# Editing an antibody Fv against fungal nuclear transport factor 2

The target is a fungal nuclear transport factor 2, a protein that carries Ran into the nucleus. Its binding site combines a helical surface near the N-terminus with neighbouring strands and loops.

Target sequence: MEQVAQQFTDYYYTTFDADRSQLAALYRPQSMLTFEGAQTQGAQAIVEKLASLPFQKVQHKVDTRDAQPTGDGQALVVLVTGMLLVDDGQNPLKFSQSFTLLPENGSFYVFNDIFRLNYG

Starting Fv: VH: QVQLVQSGAEVKKPGASVKVSCKASGYNVEDSSIHWVRQAPGQGLEWMGYIIFVNRYTNYHQNFKDRVTMTRDTSISTAYMELSRLRSDDTAVYYCARQRFVFIGLPPFDPWGQGTTVTVSS VL: DIVMSQSPSSLSASVGDRVTITCKSSQSLYFESAKKNILAWYQQKPGKSPKLLIYWASKLESGVPDRFSGSGSGTDFTLTISSLQPEDFATYYCQQLYNGFTFGQGTKLEIK

The two are predicted to dock like this:
Amino acid sequence: MEQVAQQFTDYYYTTFDADRSQLAALYRPQSMLTFEGAQTQGAQAIVEKLASLPFQKVQHKVDTRDAQPTGDGQALVVLVTGMLLVDDGQNPLKFSQSFTLLPENGSFYVFNDIFRLNYG
Amino acid sequence: QVQLVQSGAEVKKPGASVKVSCKASGYNVEDSSIHWVRQAPGQGLEWMGYIIFVNRYTNYHQNFKDRVTMTRDTSISTAYMELSRLRSDDTAVYYCARQRFVFIGLPPFDPWGQGTTVTVSS
Amino acid sequence: DIVMSQSPSSLSASVGDRVTITCKSSQSLYFESAKKNILAWYQQKPGKSPKLLIYWASKLESGVPDRFSGSGSGTDFTLTISSLQPEDFATYYCQQLYNGFTFGQGTKLEIK
């Protein structure tokens, strides 16, 4: 289970930092993103939201990653904590992000995605 | 080296069941699904279903859903396919094949097992 | 199920020939969110398991000779072998992985 979570987050953050428009393939019409409290549903709307974020350059650094089964054991919940280095890279922003992955067509897709900056 | 090694040939009578094993090596099995595909003599490839190793989620083709059971044992990196109520037209070579989680598009099957011949005759 | 139709069912050719094999699907295989056509090509020799050649319609698998190429989009796809070698005589299958995992019926390539 931890191996799948590592594979997913490595792909997700590498792709996000390189070209976040490519993340659409991970989402479906029923997928939902909550980004700092703002809810967005659907693969295209989610990618448009991510593309609208005010980052010219961004780099995610994963500090911790946890994974658990959920829903009768078929879904995976992945919790990430880490840091964002944006544009100038002077002051990293701490974040937490939760993903729920559901099985489809031999693989997994992102059903839920919740992102929060950590203030403290 | 990534490999899938299947159990040996089986001869069965109509009405019996067969259980074929597929042992994986050279990679972490939890990062993949295992598919089962059969090939009757002189015929093409017929997809039967898959199992996701990490959570044992299964999906079966409609033609097999009431007769097939796919299972796995993570501790020995082995997937199983059991087909019940065998008929003579179930005579085929049964392959397992890996589909890795790539998360961009749907990846192909690679590698395949060597195949297991199942002969159903009275 | 998405139906996959290969053409021709068999063909004869000589070493050095250029051959093409076509595959048609009953529905588009273009996965809009990934911008990929979810189609693979396999080679199978007698008594052997299939071997992956091409995926996403046109991406050559590592270790596969560059005389093999794939093209097409949507519902129409082509496998091309630019200069046949003796080891290329085999049966070739297309497969859709867009919705389900159906194979074409196969194309047998024989020496002339």

Numbering runs sequentially along each chain. Target V4, F8, Y11, L26 and F108 offer hydrophobic surface, while the loop at target N105 and G106 offers hydrogen-bond partners. All structures and binding changes described here are computed, not measured.

## Step 1: VH I104P

The VH I104P variant's engagement with the target likely fades sharply. The CDR-H3 isoleucine rests against target Y11, whereas the proline variant cannot be placed reliably. Proline restricts the backbone and may disturb the loop in this sequence context. The starting Fv remains the parent sequence, the best design so far.

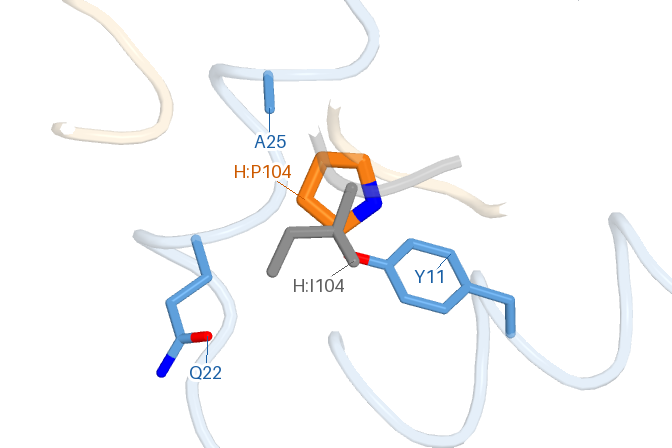
VH I104P beside target Y11, Q22 and A25, with the old side chain gray, the new one orange and target residues blue. Throughout, dashed lines are the polar contacts of just the one model drawn; the text goes by what most predictions agree on, which may be fewer bonds.

## Step 2: VL A34V

VL A34V is worth a look, because it is predicted to impair binding. The CDR-L1 alanine only grazes target A25, and with valine the binding geometry is uncertain. A branched side chain may fit poorly here. Alanine stays.

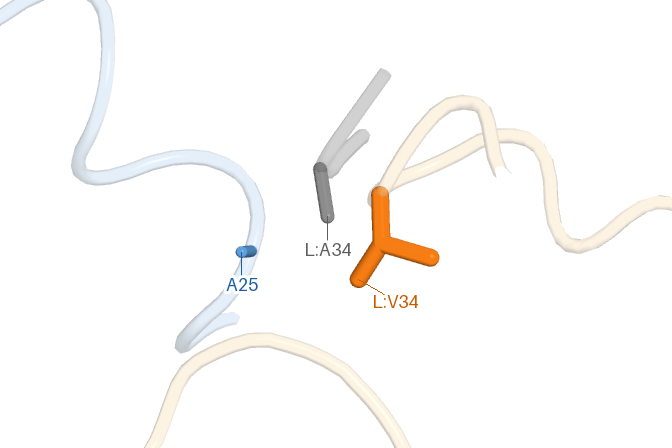
VL A34V beside target A25.

## Step 3: VL F101I

Following VL F101I, the modelled complex shows improved binding. The CDR-L3 phenylalanine lies against target N105, while isoleucine makes no lasting target contact. Elsewhere, VH N55 gains a hydrogen bond to the target G73 backbone, VH Q99 meets target G106, and VL A34 settles against target A25. The benefit may therefore be indirect. The edit enters the parent sequence.

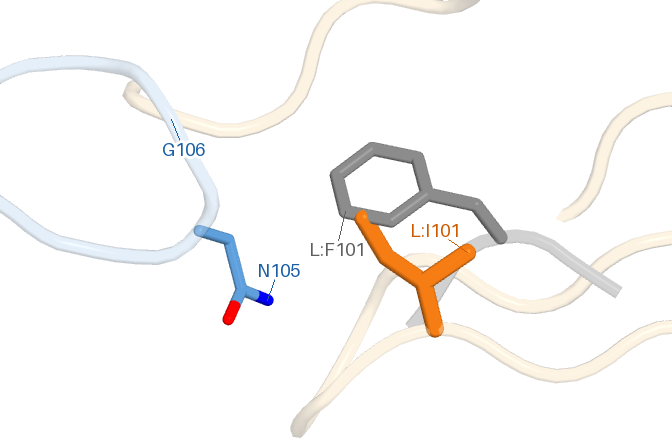
VL F101I beside target N105 and G106.

## Step 4: VH I52T

With VH I52T, engagement likely weakens. The CDR-H2 isoleucine covers target G106 and F108, but the smaller, more polar threonine holds neither. The hydrogen bond from VH D31 to target Q7 also disappears. Although VH F101 gains contact with target G106, this apparently cannot replace the lost packing. Isoleucine is retained.

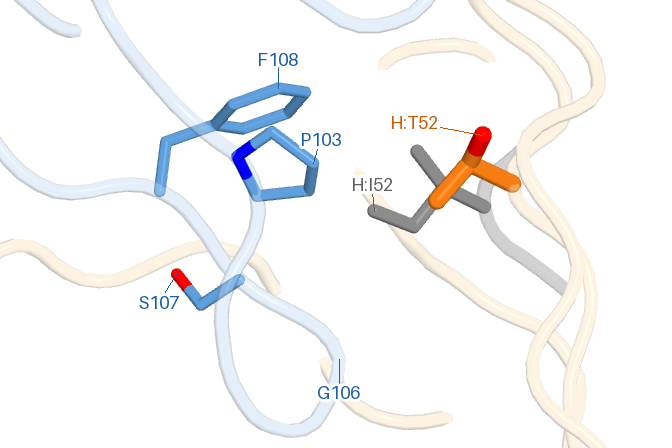
VH I52T beside target P103, G106, S107 and F108.

## Step 5: VH E30Y

VH E30Y merits attention because it is expected to weaken binding. The CDR-H1 glutamate brushes target M1, Q3 and V4, while tyrosine brushes only the last two. Such light contacts do not explain the loss. The edit is dropped.

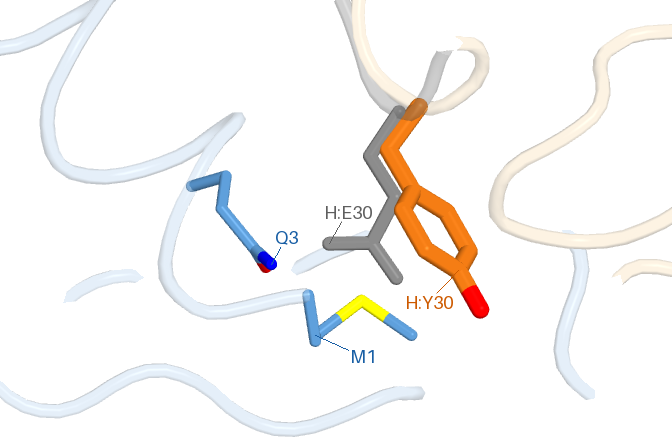
VH E30Y beside target M1 and Q3.

## Step 6: VH D31T

After VH D31T, the complex shows stronger predicted binding. The CDR-H1 aspartate both packs against and hydrogen-bonds to target Q7, and threonine keeps only the packing. A neutral, partly nonpolar side chain may suit this helix better than a carboxylate, which is costly to remove from water. The edit is carried forward.

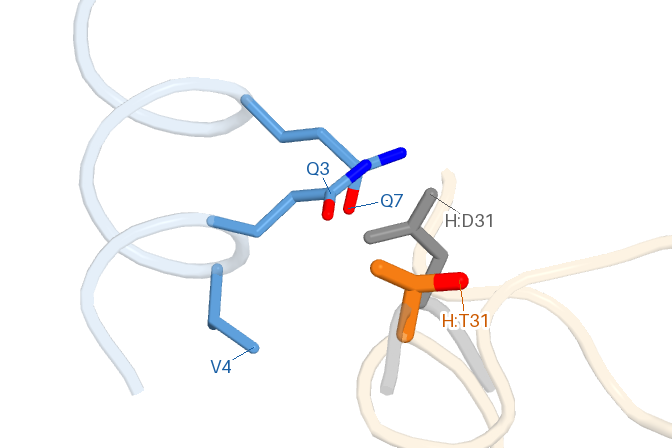
VH D31T beside target Q3, V4 and Q7.

## Step 7: VH S33K and VH F103P

With VH S33K and VH F103P together, engagement likely falls steeply. In the parent sequence, VH S33 sits against target G106 and hydrogen-bonds to its backbone, while VH F103 contacts target Q7, F8, Y11 and L26. The variant has no dependable bound structure. Lysine may crowd the target loop, and proline removes an aromatic ring, but their effects cannot be separated. Neither is kept.

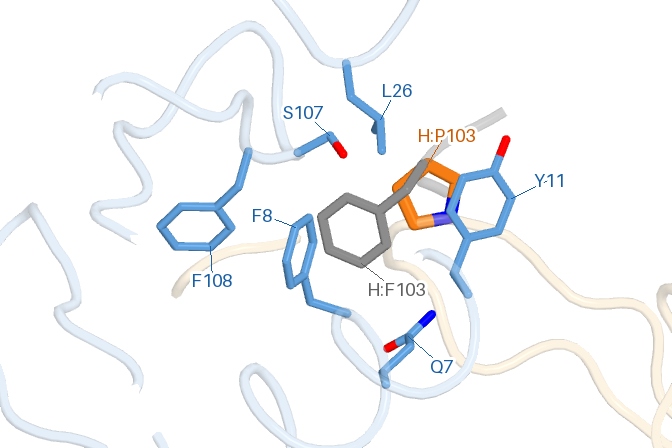
VH F103P beside target Q7, F8, Y11 and L26.

## Step 8: VL I101F

The reversion VL I101F is of interest because it leaves predicted binding about the same. Phenylalanine regains the contact with target N105 that isoleucine lacks, but the backbones of VL L97 and G100 lose their hydrogen bonds to that residue. These changes may offset each other. The parent sequence keeps isoleucine.

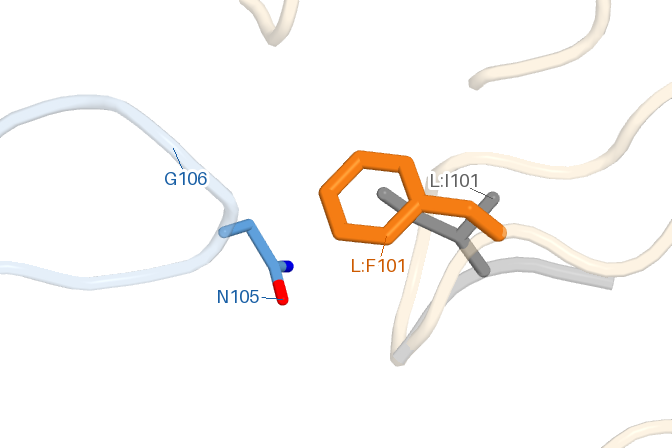
VL I101F beside target N105 and G106.

## Step 9: VH I104P

Following VH I104P, now in a parent sequence carrying VL F101I and VH D31T, computed binding is essentially unchanged. Proline preserves isoleucine's contact with target Y11 and also reaches target A25. The contrast with step 1 suggests that tolerance of proline depends on the rest of the Fv. The edit is not adopted.

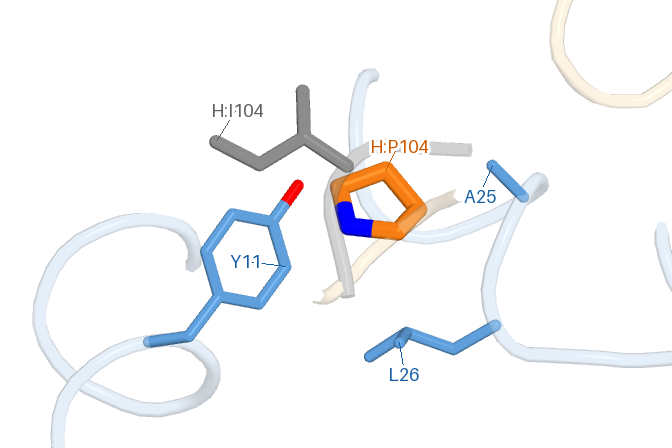
VH I104P beside target Y11, A25 and L26.

## Step 10: VH P108G and VL I101F

With VH P108G and VL I101F combined, engagement likely intensifies. Neither proline nor glycine at VH 108 contacts the target consistently. VL F101 again meets target N105, while VH N55 loses its hydrogen bond to target G73 and VH Q99 lets go of target N105 and G106.

Because VL I101F alone is neutral in the same parent sequence, the gain points to glycine, by itself or together with phenylalanine. It may let CDR-H3 relax, though the contacts do not show this. Both edits are kept.

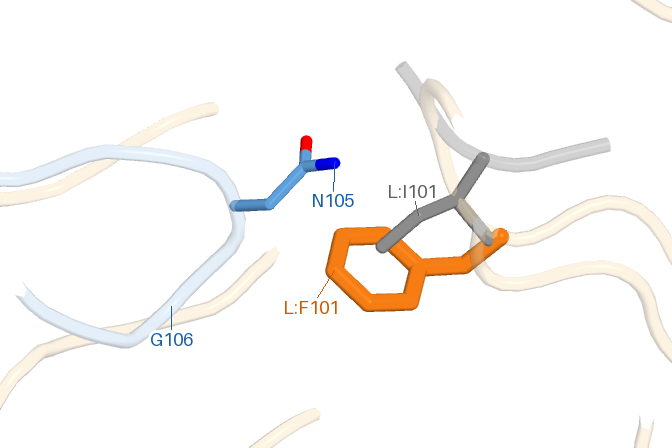
VL I101F beside target N105 and G106.

## Step 11: VL F101Y

VL F101Y deserves a look, because it is predicted to impair binding severely. Phenylalanine lies against target N105, and the tyrosine variant yields no trustworthy placement. The added hydroxyl may lack room or a partner at a position that accepts nonpolar phenylalanine and isoleucine. Phenylalanine stays.

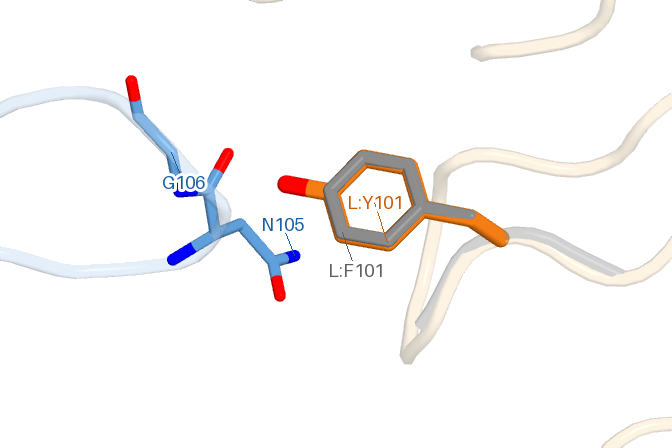
VL F101Y laid onto the parent sequence's pose, beside target N105 and G106.

## Step 12: VH T31V

After VH T31V, the modelled complex binds about as well as before. Threonine contacts target Q3 in the current parent sequence, while the similarly shaped valine spans target Q3, V4 and Q7. The wider contact brings no clear gain, and the hydroxyl appears dispensable. Threonine is retained.

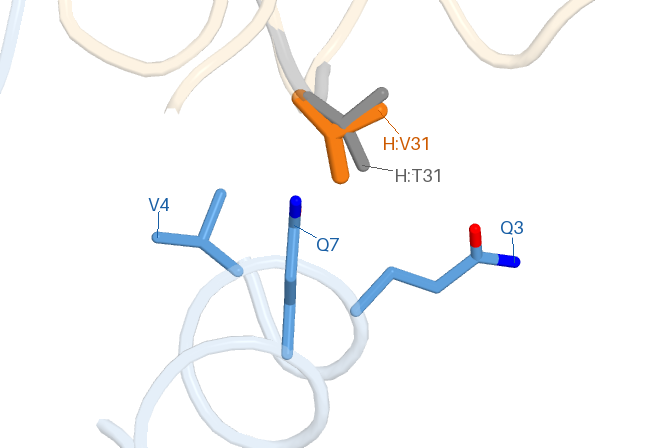
VH T31V beside target Q3, V4 and Q7.

## Step 13: VH R56G

The VH R56G variant's engagement likely strengthens. Neither residue has a persistent target contact, so the contacts offer no explanation. Glycine might ease the CDR-H2 turn between VH N55 and Y57. The edit joins the parent sequence.

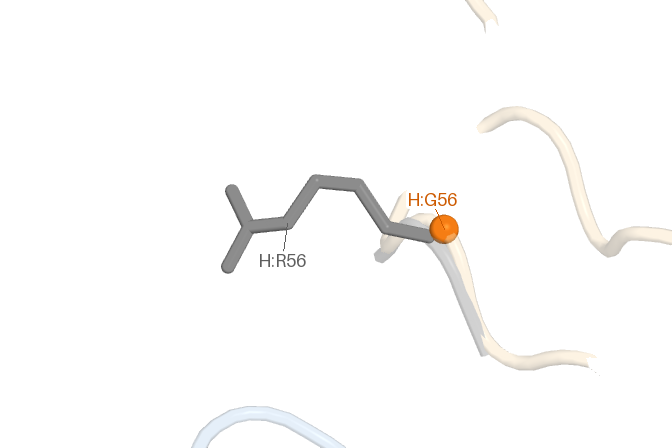
VH R56G, with no target residue close enough to be drawn.

## Step 14: VH F103W

VH F103W is worth examining because it improves predicted binding. Phenylalanine packs against target Q7, F8, Y11 and L26. Tryptophan keeps the last three, extends to target V4 and F108, and hydrogen-bonds to target Q7. Its larger ring plausibly fills this hydrophobic patch better while supplying an NH donor.

Elsewhere, VH T31 gains contact with target V4, and the VL L97 and G100 backbones bond to target N105, although the VH F101 backbone loses its bond to target Q7. The edit is kept.

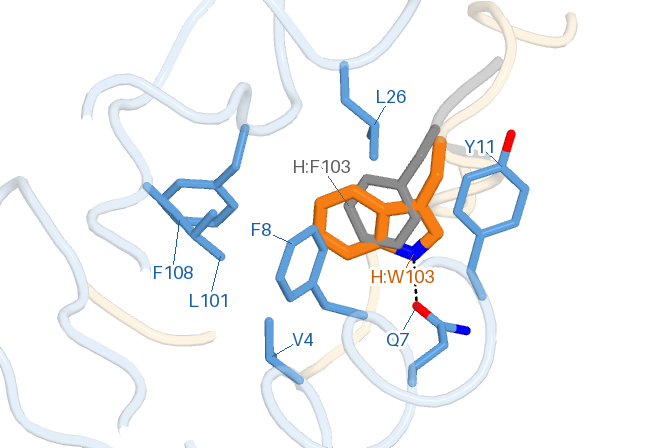
VH F103W beside target V4, Q7, F8, Y11, L26 and F108.

## The final design: VH D31T, R56G, F103W and P108G

The best design carries these four VH edits, with VL back at its starting sequence. It is predicted to bind far better than the starting Fv, and its interface is modelled with confidence.

Final Fv: VH: QVQLVQSGAEVKKPGASVKVSCKASGYNVETSSIHWVRQAPGQGLEWMGYIIFVNGYTNYHQNFKDRVTMTRDTSISTAYMELSRLRSDDTAVYYCARQRFVWIGLPGFDPWGQGTTVTVSS VL: DIVMSQSPSSLSASVGDRVTITCKSSQSLYFESAKKNILAWYQQKPGKSPKLLIYWASKLESGVPDRFSGSGSGTDFTLTISSLQPEDFATYYCQQLYNGFTFGQGTKLEIK

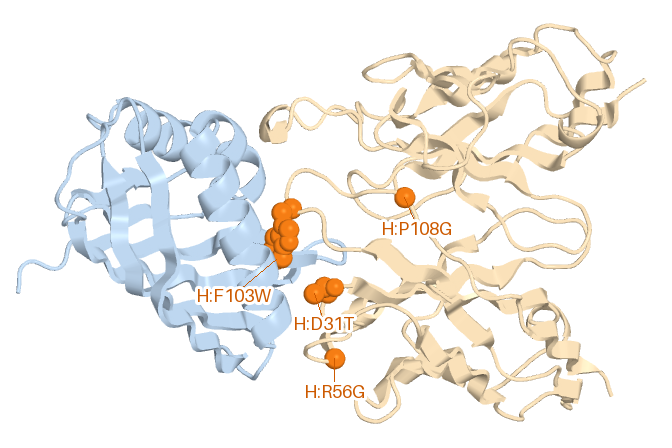
The final complex, with the target pale blue, the binder pale orange and side chains that differ from the start as orange spheres.

## What this target wants from a binder

The predictions favor a large aromatic residue at VH 103, with tryptophan preferred to phenylalanine against the target's helices. Hydrophobic VH I52, V54 and F101 gather around target F108, and VH I104 covers target Y11. The target's N105–G106 loop is held by hydrogen bonds from VH S33, VH Y50 and the CDR-L3 backbone, with phenylalanine or isoleucine acceptable at VL 101.

Around this core, the predictions favor a small neutral residue, threonine or valine, at VH 31. They also favor glycine at VH 56 and, at least alongside VL F101, at VH 108.

They disfavor threonine at VH 52, tyrosine at VH 30 or VL 101, valine at VL 34, and the pairing of VH S33K with VH F103P. Proline at VH 104 is a risk, predicted to be neutral in one background and very damaging in another.